# Designing a minibinder for a DUF6883 domain

A histidine on a target helix, flanked by two lysines, marks the middle of this site. The target is a DUF6883 domain-containing protein from Prosthecobacter sp., and the binder is a three-helix protein of 65 residues. Every structure and change in binding described here comes from computation, not from laboratory measurement.

Target: MKLPGSQDAIVEIEKLSDYSLSPDHPVGKHKARVFEASLGLRQDHAEEIQRRLLEAARTYECIATKLTPHGQHYEMDFMFTRAGKSALVRAVWIIRHGEKSPRLVTFHVL

Starting binder: KRTKEEIEEYFDEMADRLFERFGSSRAVSKFLELLDEYMENEESDLIEEIFEEIRDFVEEVLENN

In silico complex, binder last:
Amino acid sequence: MKLPGSQDAIVEIEKLSDYSLSPDHPVGKHKARVFEASLGLRQDHAEEIQRRLLEAARTYECIATKLTPHGQHYEMDFMFTRAGKSALVRAVWIIRHGEKSPRLVTFHVL
Amino acid sequence: KRTKEEIEEYFDEMADRLFERFGSSRAVSKFLELLDEYMENEESDLIEEIFEEIRDFVEEVLENN
Repeated sequence: MKLPGSQDAIVEIEKLSDYSLSPDHPVGKHKARVFEASLGLRQDHAEEIQRRLLEAARTYECIATKLTPHGQHYEMDFMFTRAGKSALVRAVWIIRHGEKSPRLVTFHVL
Repeated sequence: KRTKEEIEEYFDEMADRLFERFGSSRAVSKFLELLDEYMENEESDLIEEIFEEIRDFVEEVLENN
């Protein structure tokens, strides 16, 4: 299915720069290790990754997964290729109850 | 009750063991998904259940391999 509200998707850059791509975050550093090893992605690529995720939200199909007290979750798997490196990645989105726009929950290499 | 520092040390130790043993794999990917869920719920009543899920997952994966 297409991600509902995909044209208005929200990707908070801090989830990328301060967590998933941050070698200094006490938990996120473990994700940053895999992003660098698999795709050569580093913290200073956060703006590019934000743009790629917004494009992905409008491009790829997703599946509805869990419904929680916070909202409906969606999973979207796609091939991410950059500078000759490729990996399958997952973006997880939520539409919070009472809202219409999907928000990025997580982004990680599979 | 575990402190933030104790939980982060646990995550460090388990991440190192999983990466060393499995590299880029489904096991590592699932571990990272669970860490994300933990961080999204750090201030909620669900945090204890999520931590237990992480611990159970890691123990099963390391025990069976």

The histidine is target H30. Binder helix 1 meets it through D12, A15 and F19, and helix 2 through L32 and L35. Around this patch, the binder's acidic side chains pair with positive charges on the target.

## Candidate 1

The D12T+F19L+E33S+E40P variant, modelled with the target, appears to be a much weaker binder. It has no reliable placement, so only the old contacts offer clues. Binder D12, E33 and E40 form salt bridges with target K29, R90 and K15, respectively, and none of their replacements is charged. Proline may also disturb helix 2.

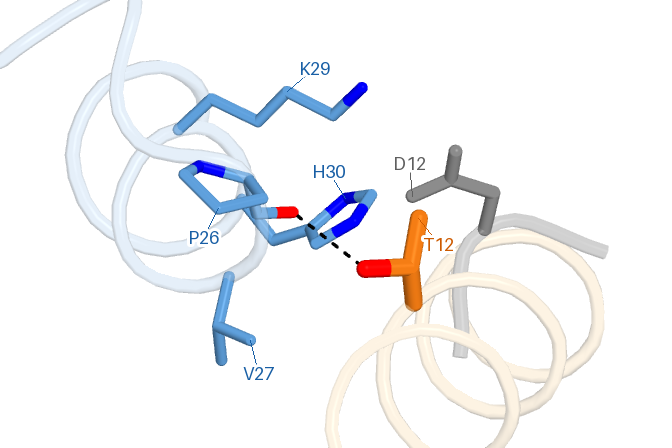
D12T near target P26, V27, K29 and H30, with the old side chain gray, the new one orange and target residues blue. Here and below, any dashes link polar atoms that lie close in one sampled model; the text goes by what most predictions agree on, which may be fewer bonds.

## Candidate 2

Under D16E+F19I+R26K, predicted affinity goes down. Binder E16 keeps the salt bridge to target R33, and position 26 has no steady contact either way. The visible loss is at binder position 19: phenylalanine spans target H30, R33 and V34, while the smaller isoleucine reaches only V34.

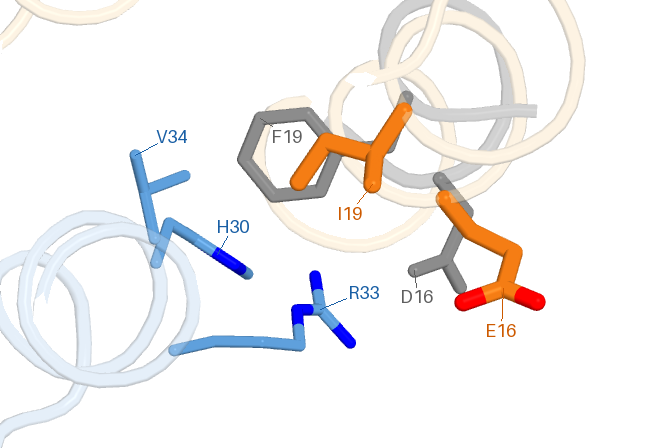
F19I and D16E beside target H30, R33 and V34.

## Candidate 3

The sequence containing E20K+L32F+I47F is predicted to bind far more loosely. Of these binder positions, only 32 contacts the target, where phenylalanine keeps H30 and K31 but loses V34. The binder shifts, gaining a salt bridge to target R96, losing the one to R33, and bringing its E40 near the like-charged target E12. The ring may fit poorly in leucine's place.

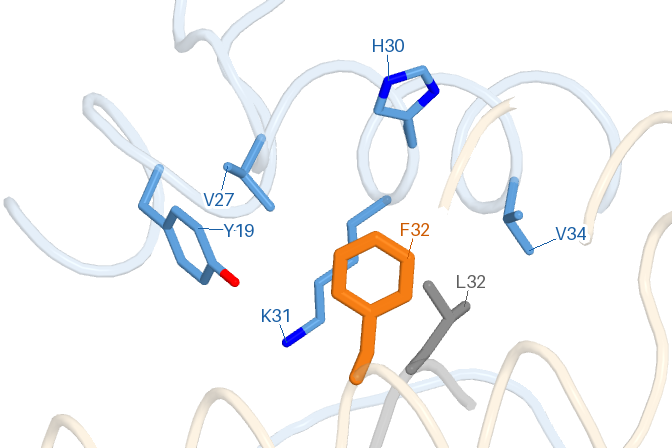
L32F among target Y19, V27, H30, K31 and V34.

## Candidate 4

With A15R+F19L+D36Y, modelled affinity sinks far below that of the best design so far. No dependable complex emerges. Binder D36 normally hydrogen-bonds to target Y19 and pairs with K31, a charge pairing tyrosine cannot supply. Arginine may also crowd the spot where the binder's small A15 rests against target H30.

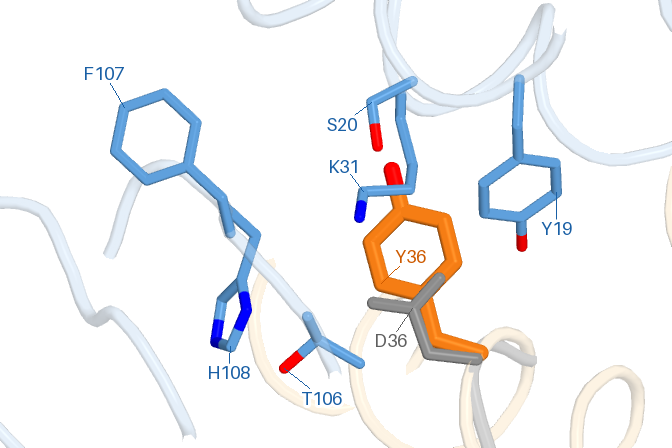
D36Y, overlaid on the earlier design's pose, near target Y19, K31, T106 and H108.

## Candidate 5

Variant F19L+E33Q+L35Q behaves in the prediction as a badly compromised binder. Binder L19 only grazes target R33 and V34. The neutral Q33 still lies against target H108 but gives up the salt bridge to R90, and Q35 keeps target V27 while losing H30. Each swap thins the interface, so the cost may be shared.

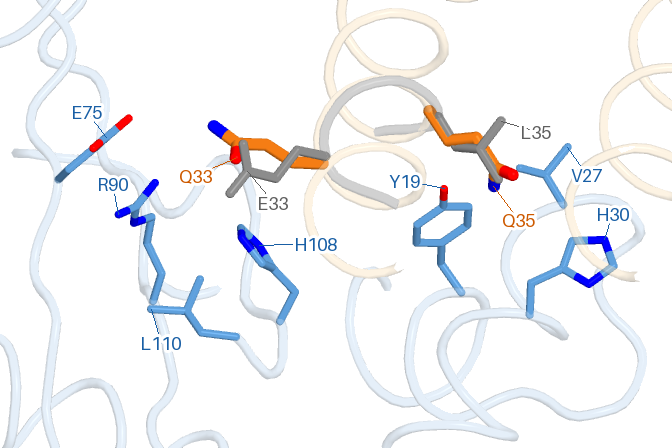
L35Q and E33Q with target V27, H30, R90 and H108.

## Candidate 6

After L32V+E33K+D36F+E37I, the binder is expected to hold on far more loosely than the best design so far. Its position is uncertain. Lysine puts a positive charge where binder E33 pairs with target R90, inviting repulsion, and phenylalanine cannot reproduce the polar bonds of binder D36.

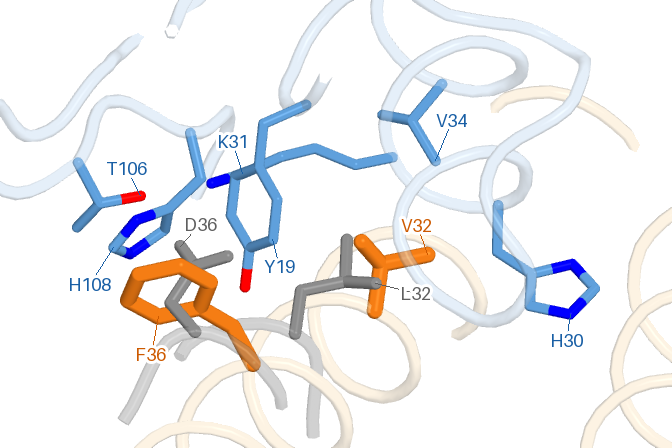
D36F and L32V near target Y19, H30, K31 and V34.

## Candidate 7

Modelled with the target, F11L+D12F+F19Y seems a much weaker binder. It finds no convincing orientation. Replacing binder D12 removes the carboxylate that engages target K29 and H30, while F11L shrinks a side chain touching target V27. Tyrosine adds only a hydroxyl at position 19, but its effect cannot be separated from theirs.

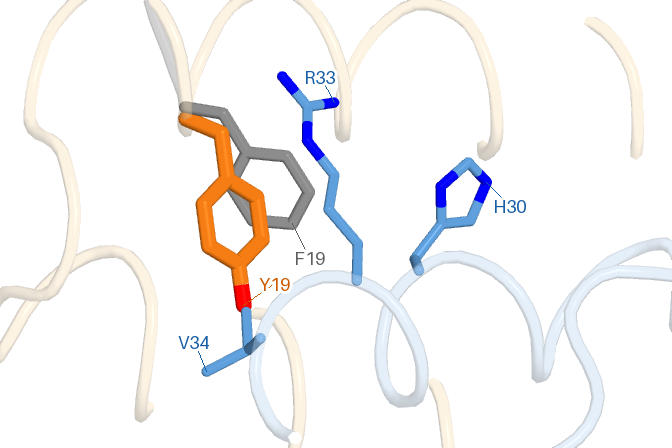
F19Y, overlaid on the earlier design's pose, beside target H30, R33 and V34.

## Candidate 8

Under F19W+L32W+L35I+D36T, computed affinity falls steeply. The resulting complex is too uncertain to read. Binder F19 and L32 both lie against target H30 and V34, so two tryptophans may overfill that area. Threonine also removes the charge facing target K31.

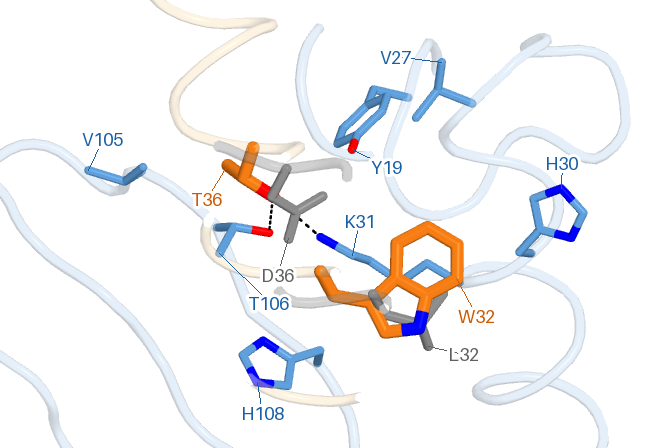
D36T and L32W near target Y19, H30, K31 and T106.

## Candidate 9

The sequence carrying S24E+R26K+S29T+N41D is predicted to bind much more loosely. This is despite new hydrogen bonds from binder E24 to target S38 and from D41 to target H70. Binder T29 stays against target L110 but loses serine's hydrogen bond to the V109 backbone, and binder L35 slips off target H30. These mixed changes do not clearly explain so large a drop.

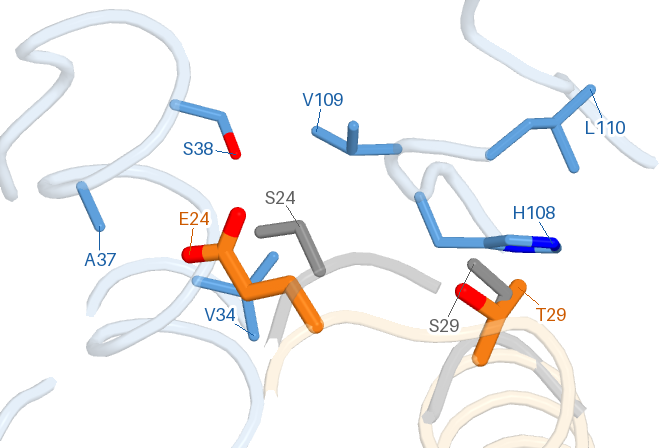
S29T and S24E near target S38, V109 and L110.

## Candidate 10

The predicted affinity of D12T+F19D+S29L+L35W lands far below that of the best design so far. The binder moves: its D19 pairs with target R33, and its D16 takes over D12's bonds to K29 and H30. However, binder L29 leaves target L110 for V34, W35 misses H30, and binder E8, F11 and A15 lose their contacts. The new charge pairs apparently cannot make up for the lost fit.

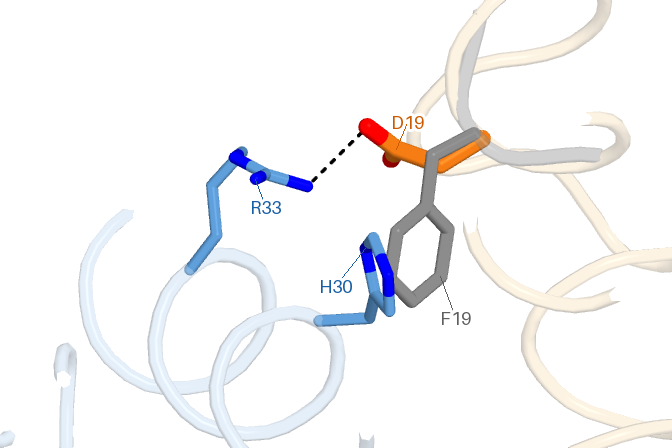
F19D beside target H30 and R33, with the old binder overlaid on the new pose.

## Candidate 11

Variant L32K+E33I+D36I+E40D is computed to be a severely impaired binder. No trustworthy arrangement is found. Lysine introduces a positive charge where binder L32 touches target K31, and the isoleucines remove the acidic partners of target R90 and K31. Helix 2 probably becomes a poor match for this basic surface.

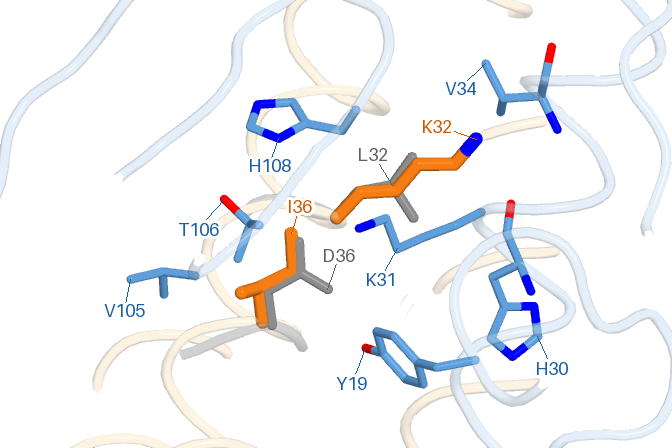
D36I and L32K, overlaid on the earlier design's pose, near target Y19, H30, K31 and V34.

## Candidate 12

After F11M+L32Y+E33M+D36N, the binder's predicted grip is far looser than that of the best design so far. Its placement is unresolved. Asparagine resembles binder D36 in shape but cannot form its salt bridge to target K31. Methionine likewise cannot pair with target R90, and tyrosine adds bulk against H30.

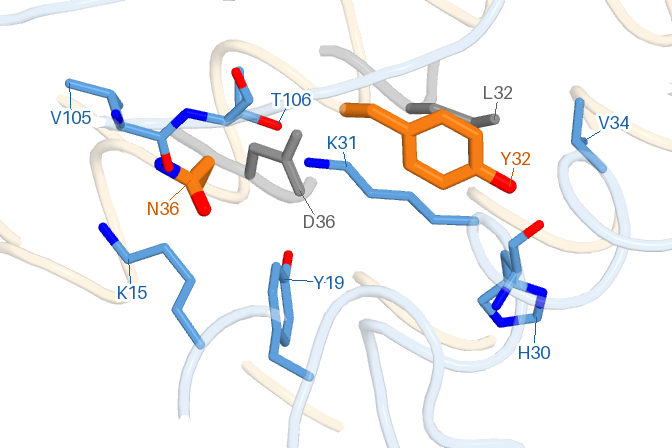
D36N and L32Y near target Y19, H30, K31 and V34.

## Candidate 13

The E8L+S29A+M39N+I47K variant, modelled in complex, appears to be a stronger binder. Binder L8 keeps the contact with target P26, offering a nonpolar partner for proline's ring. A29 stays against target L110 without the hydrogen bond to V109, so that bond seems dispensable. Binder N39 retains target Y19 but loses V27, and K47 has no steady contact.

Leucine's nonpolar surface and alanine's preference for helices might help, but the contacts do not single out a cause. All four swaps carry forward into the new best design so far.

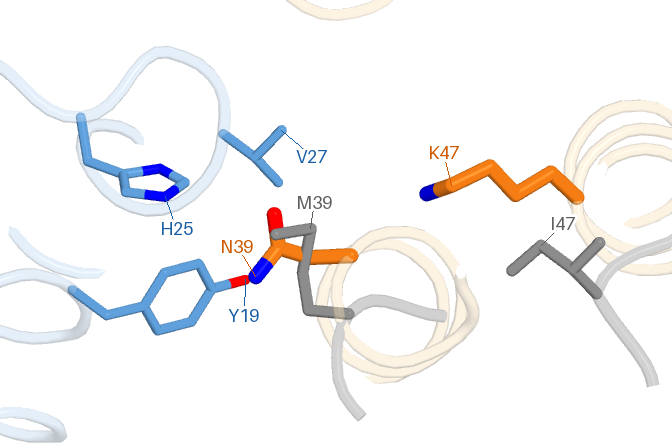
M39N and I47K, with target Y19, H25 and V27.

## Candidate 14

Under F19A+S24E+L32D, predicted affinity drops sharply. The binder has no well-defined position. Alanine removes the ring lying over target R33 and V34, and aspartate puts a charge in leucine's close-packed spot against H30, K31 and V34. S24E also replaces a binder serine that now hydrogen-bonds to target S38.

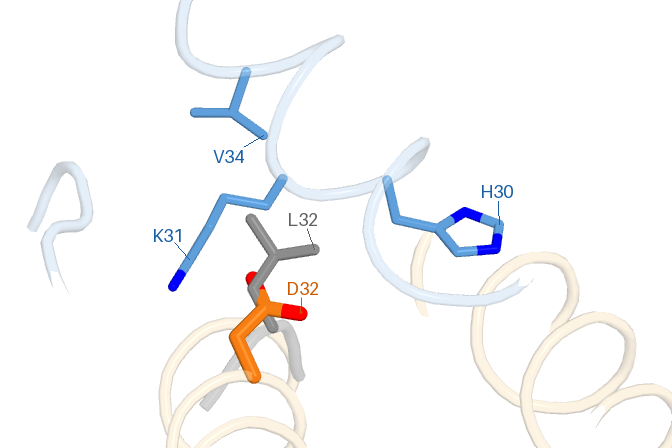
L32D beside target H30, K31 and V34.

## Candidate 15

The sequence with F11L+A15Q+L35R+D36W is expected to bind far more loosely. Its modelled pose is unreliable. Glutamine and arginine bring longer, polar side chains to binder positions that fit against target H30, possibly crowding it. Tryptophan replaces the carboxylate serving target Y19 and K31.

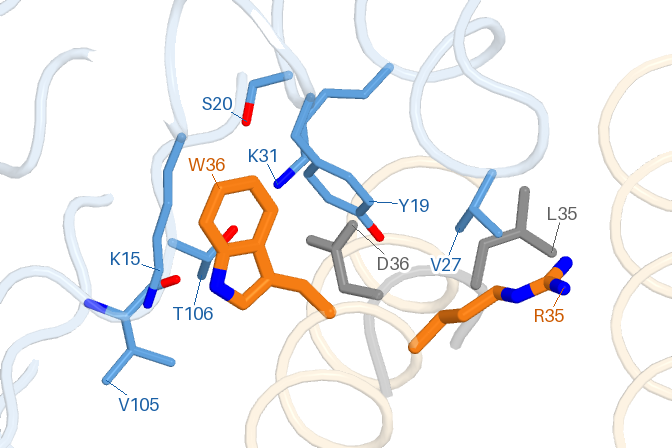
D36W and L35R near target Y19, V27, K31 and T106.

## Candidate 16

With L8R+L35I+D36N+N39A, computed affinity falls well short of the best design so far. The model cannot place this binder with confidence. D36N again removes the charge facing target K31, and isoleucine's branching may fit V27 and H30 less well. The other swaps alter the binder's partners for target P26 and Y19.

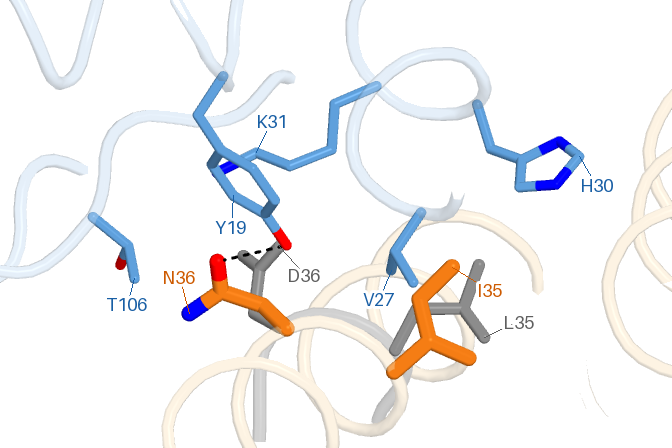
D36N and L35I among target Y19, V27, H30, K31 and T106.

## Candidate 17

Variant Y38W+I54V+E63K behaves in the model as an improved binder. Binder Y38 has no steady target contact, whereas the larger tryptophan reaches target V27. Positions 54 and 63, on helix 3, stay off the interface before and after. The added nonpolar contact is a plausible cause, though Y38W is not tested alone. All three swaps are kept.

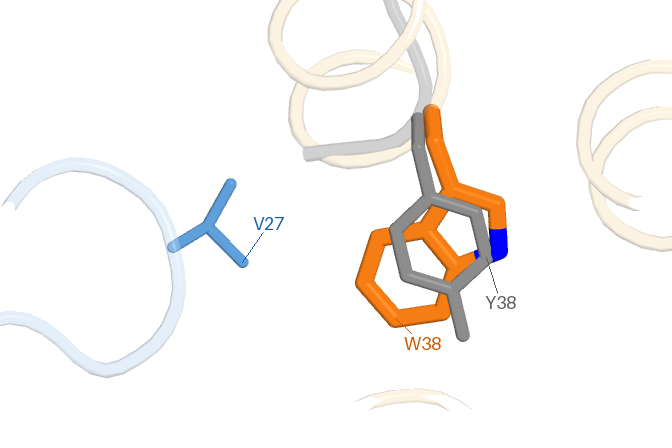
Y38W with target V27.

## What this target wants from a binder

The best design overall is candidate 17, which carries E8L+S29A+Y38W+M39N+I47K+I54V+E63K. It has a confidently modelled interface and is predicted to bind far better than the starting design.

Final binder: KRTKEEILEYFDEMADRLFERFGSSRAVAKFLELLDEWNENEESDLKEEIFEEVRDFVEEVLKNN

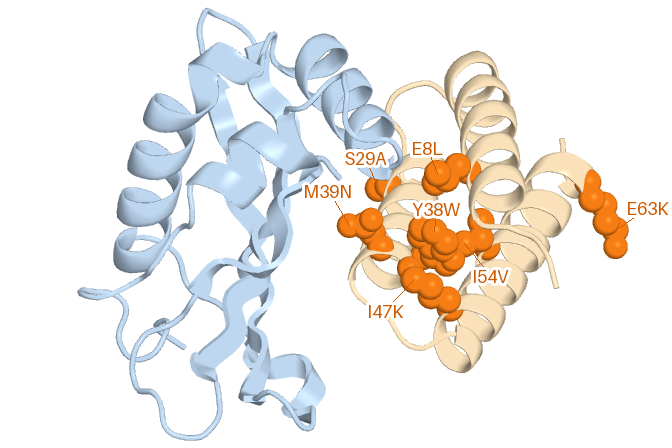
The final complex, with the target pale blue, the binder pale orange and side chains that differ from the start as orange spheres.

The predictions favor a closely fitted nonpolar center on the binder: a small A15 against target H30, phenylalanine at 19 over R33 and V34, and leucines at 32 and 35 along V27, H30, K31 and V34. Every candidate changing one of these four scores worse, whether the replacement is larger, smaller or more polar.

They also favor acidic partners for the target's positive charges. Binder D12 serves target K29 and H30, D16 pairs with R33, E33 engages R90 and H108, and D36 joins Y19 and K31.

The room for change appears to lie at the edges and on helix 3. The favored binder has leucine at 8 against target P26, alanine at 29 against L110, tryptophan at 38 against V27, and asparagine at 39 touching Y19 and, once more, V27.

Because swaps always come in groups, these preferences are inferences. The predictions argue against resizing or charging the central side chains, neutralizing or reversing the acids at binder positions 12, 33 and 36, and trading a close fit for extra polar bonds.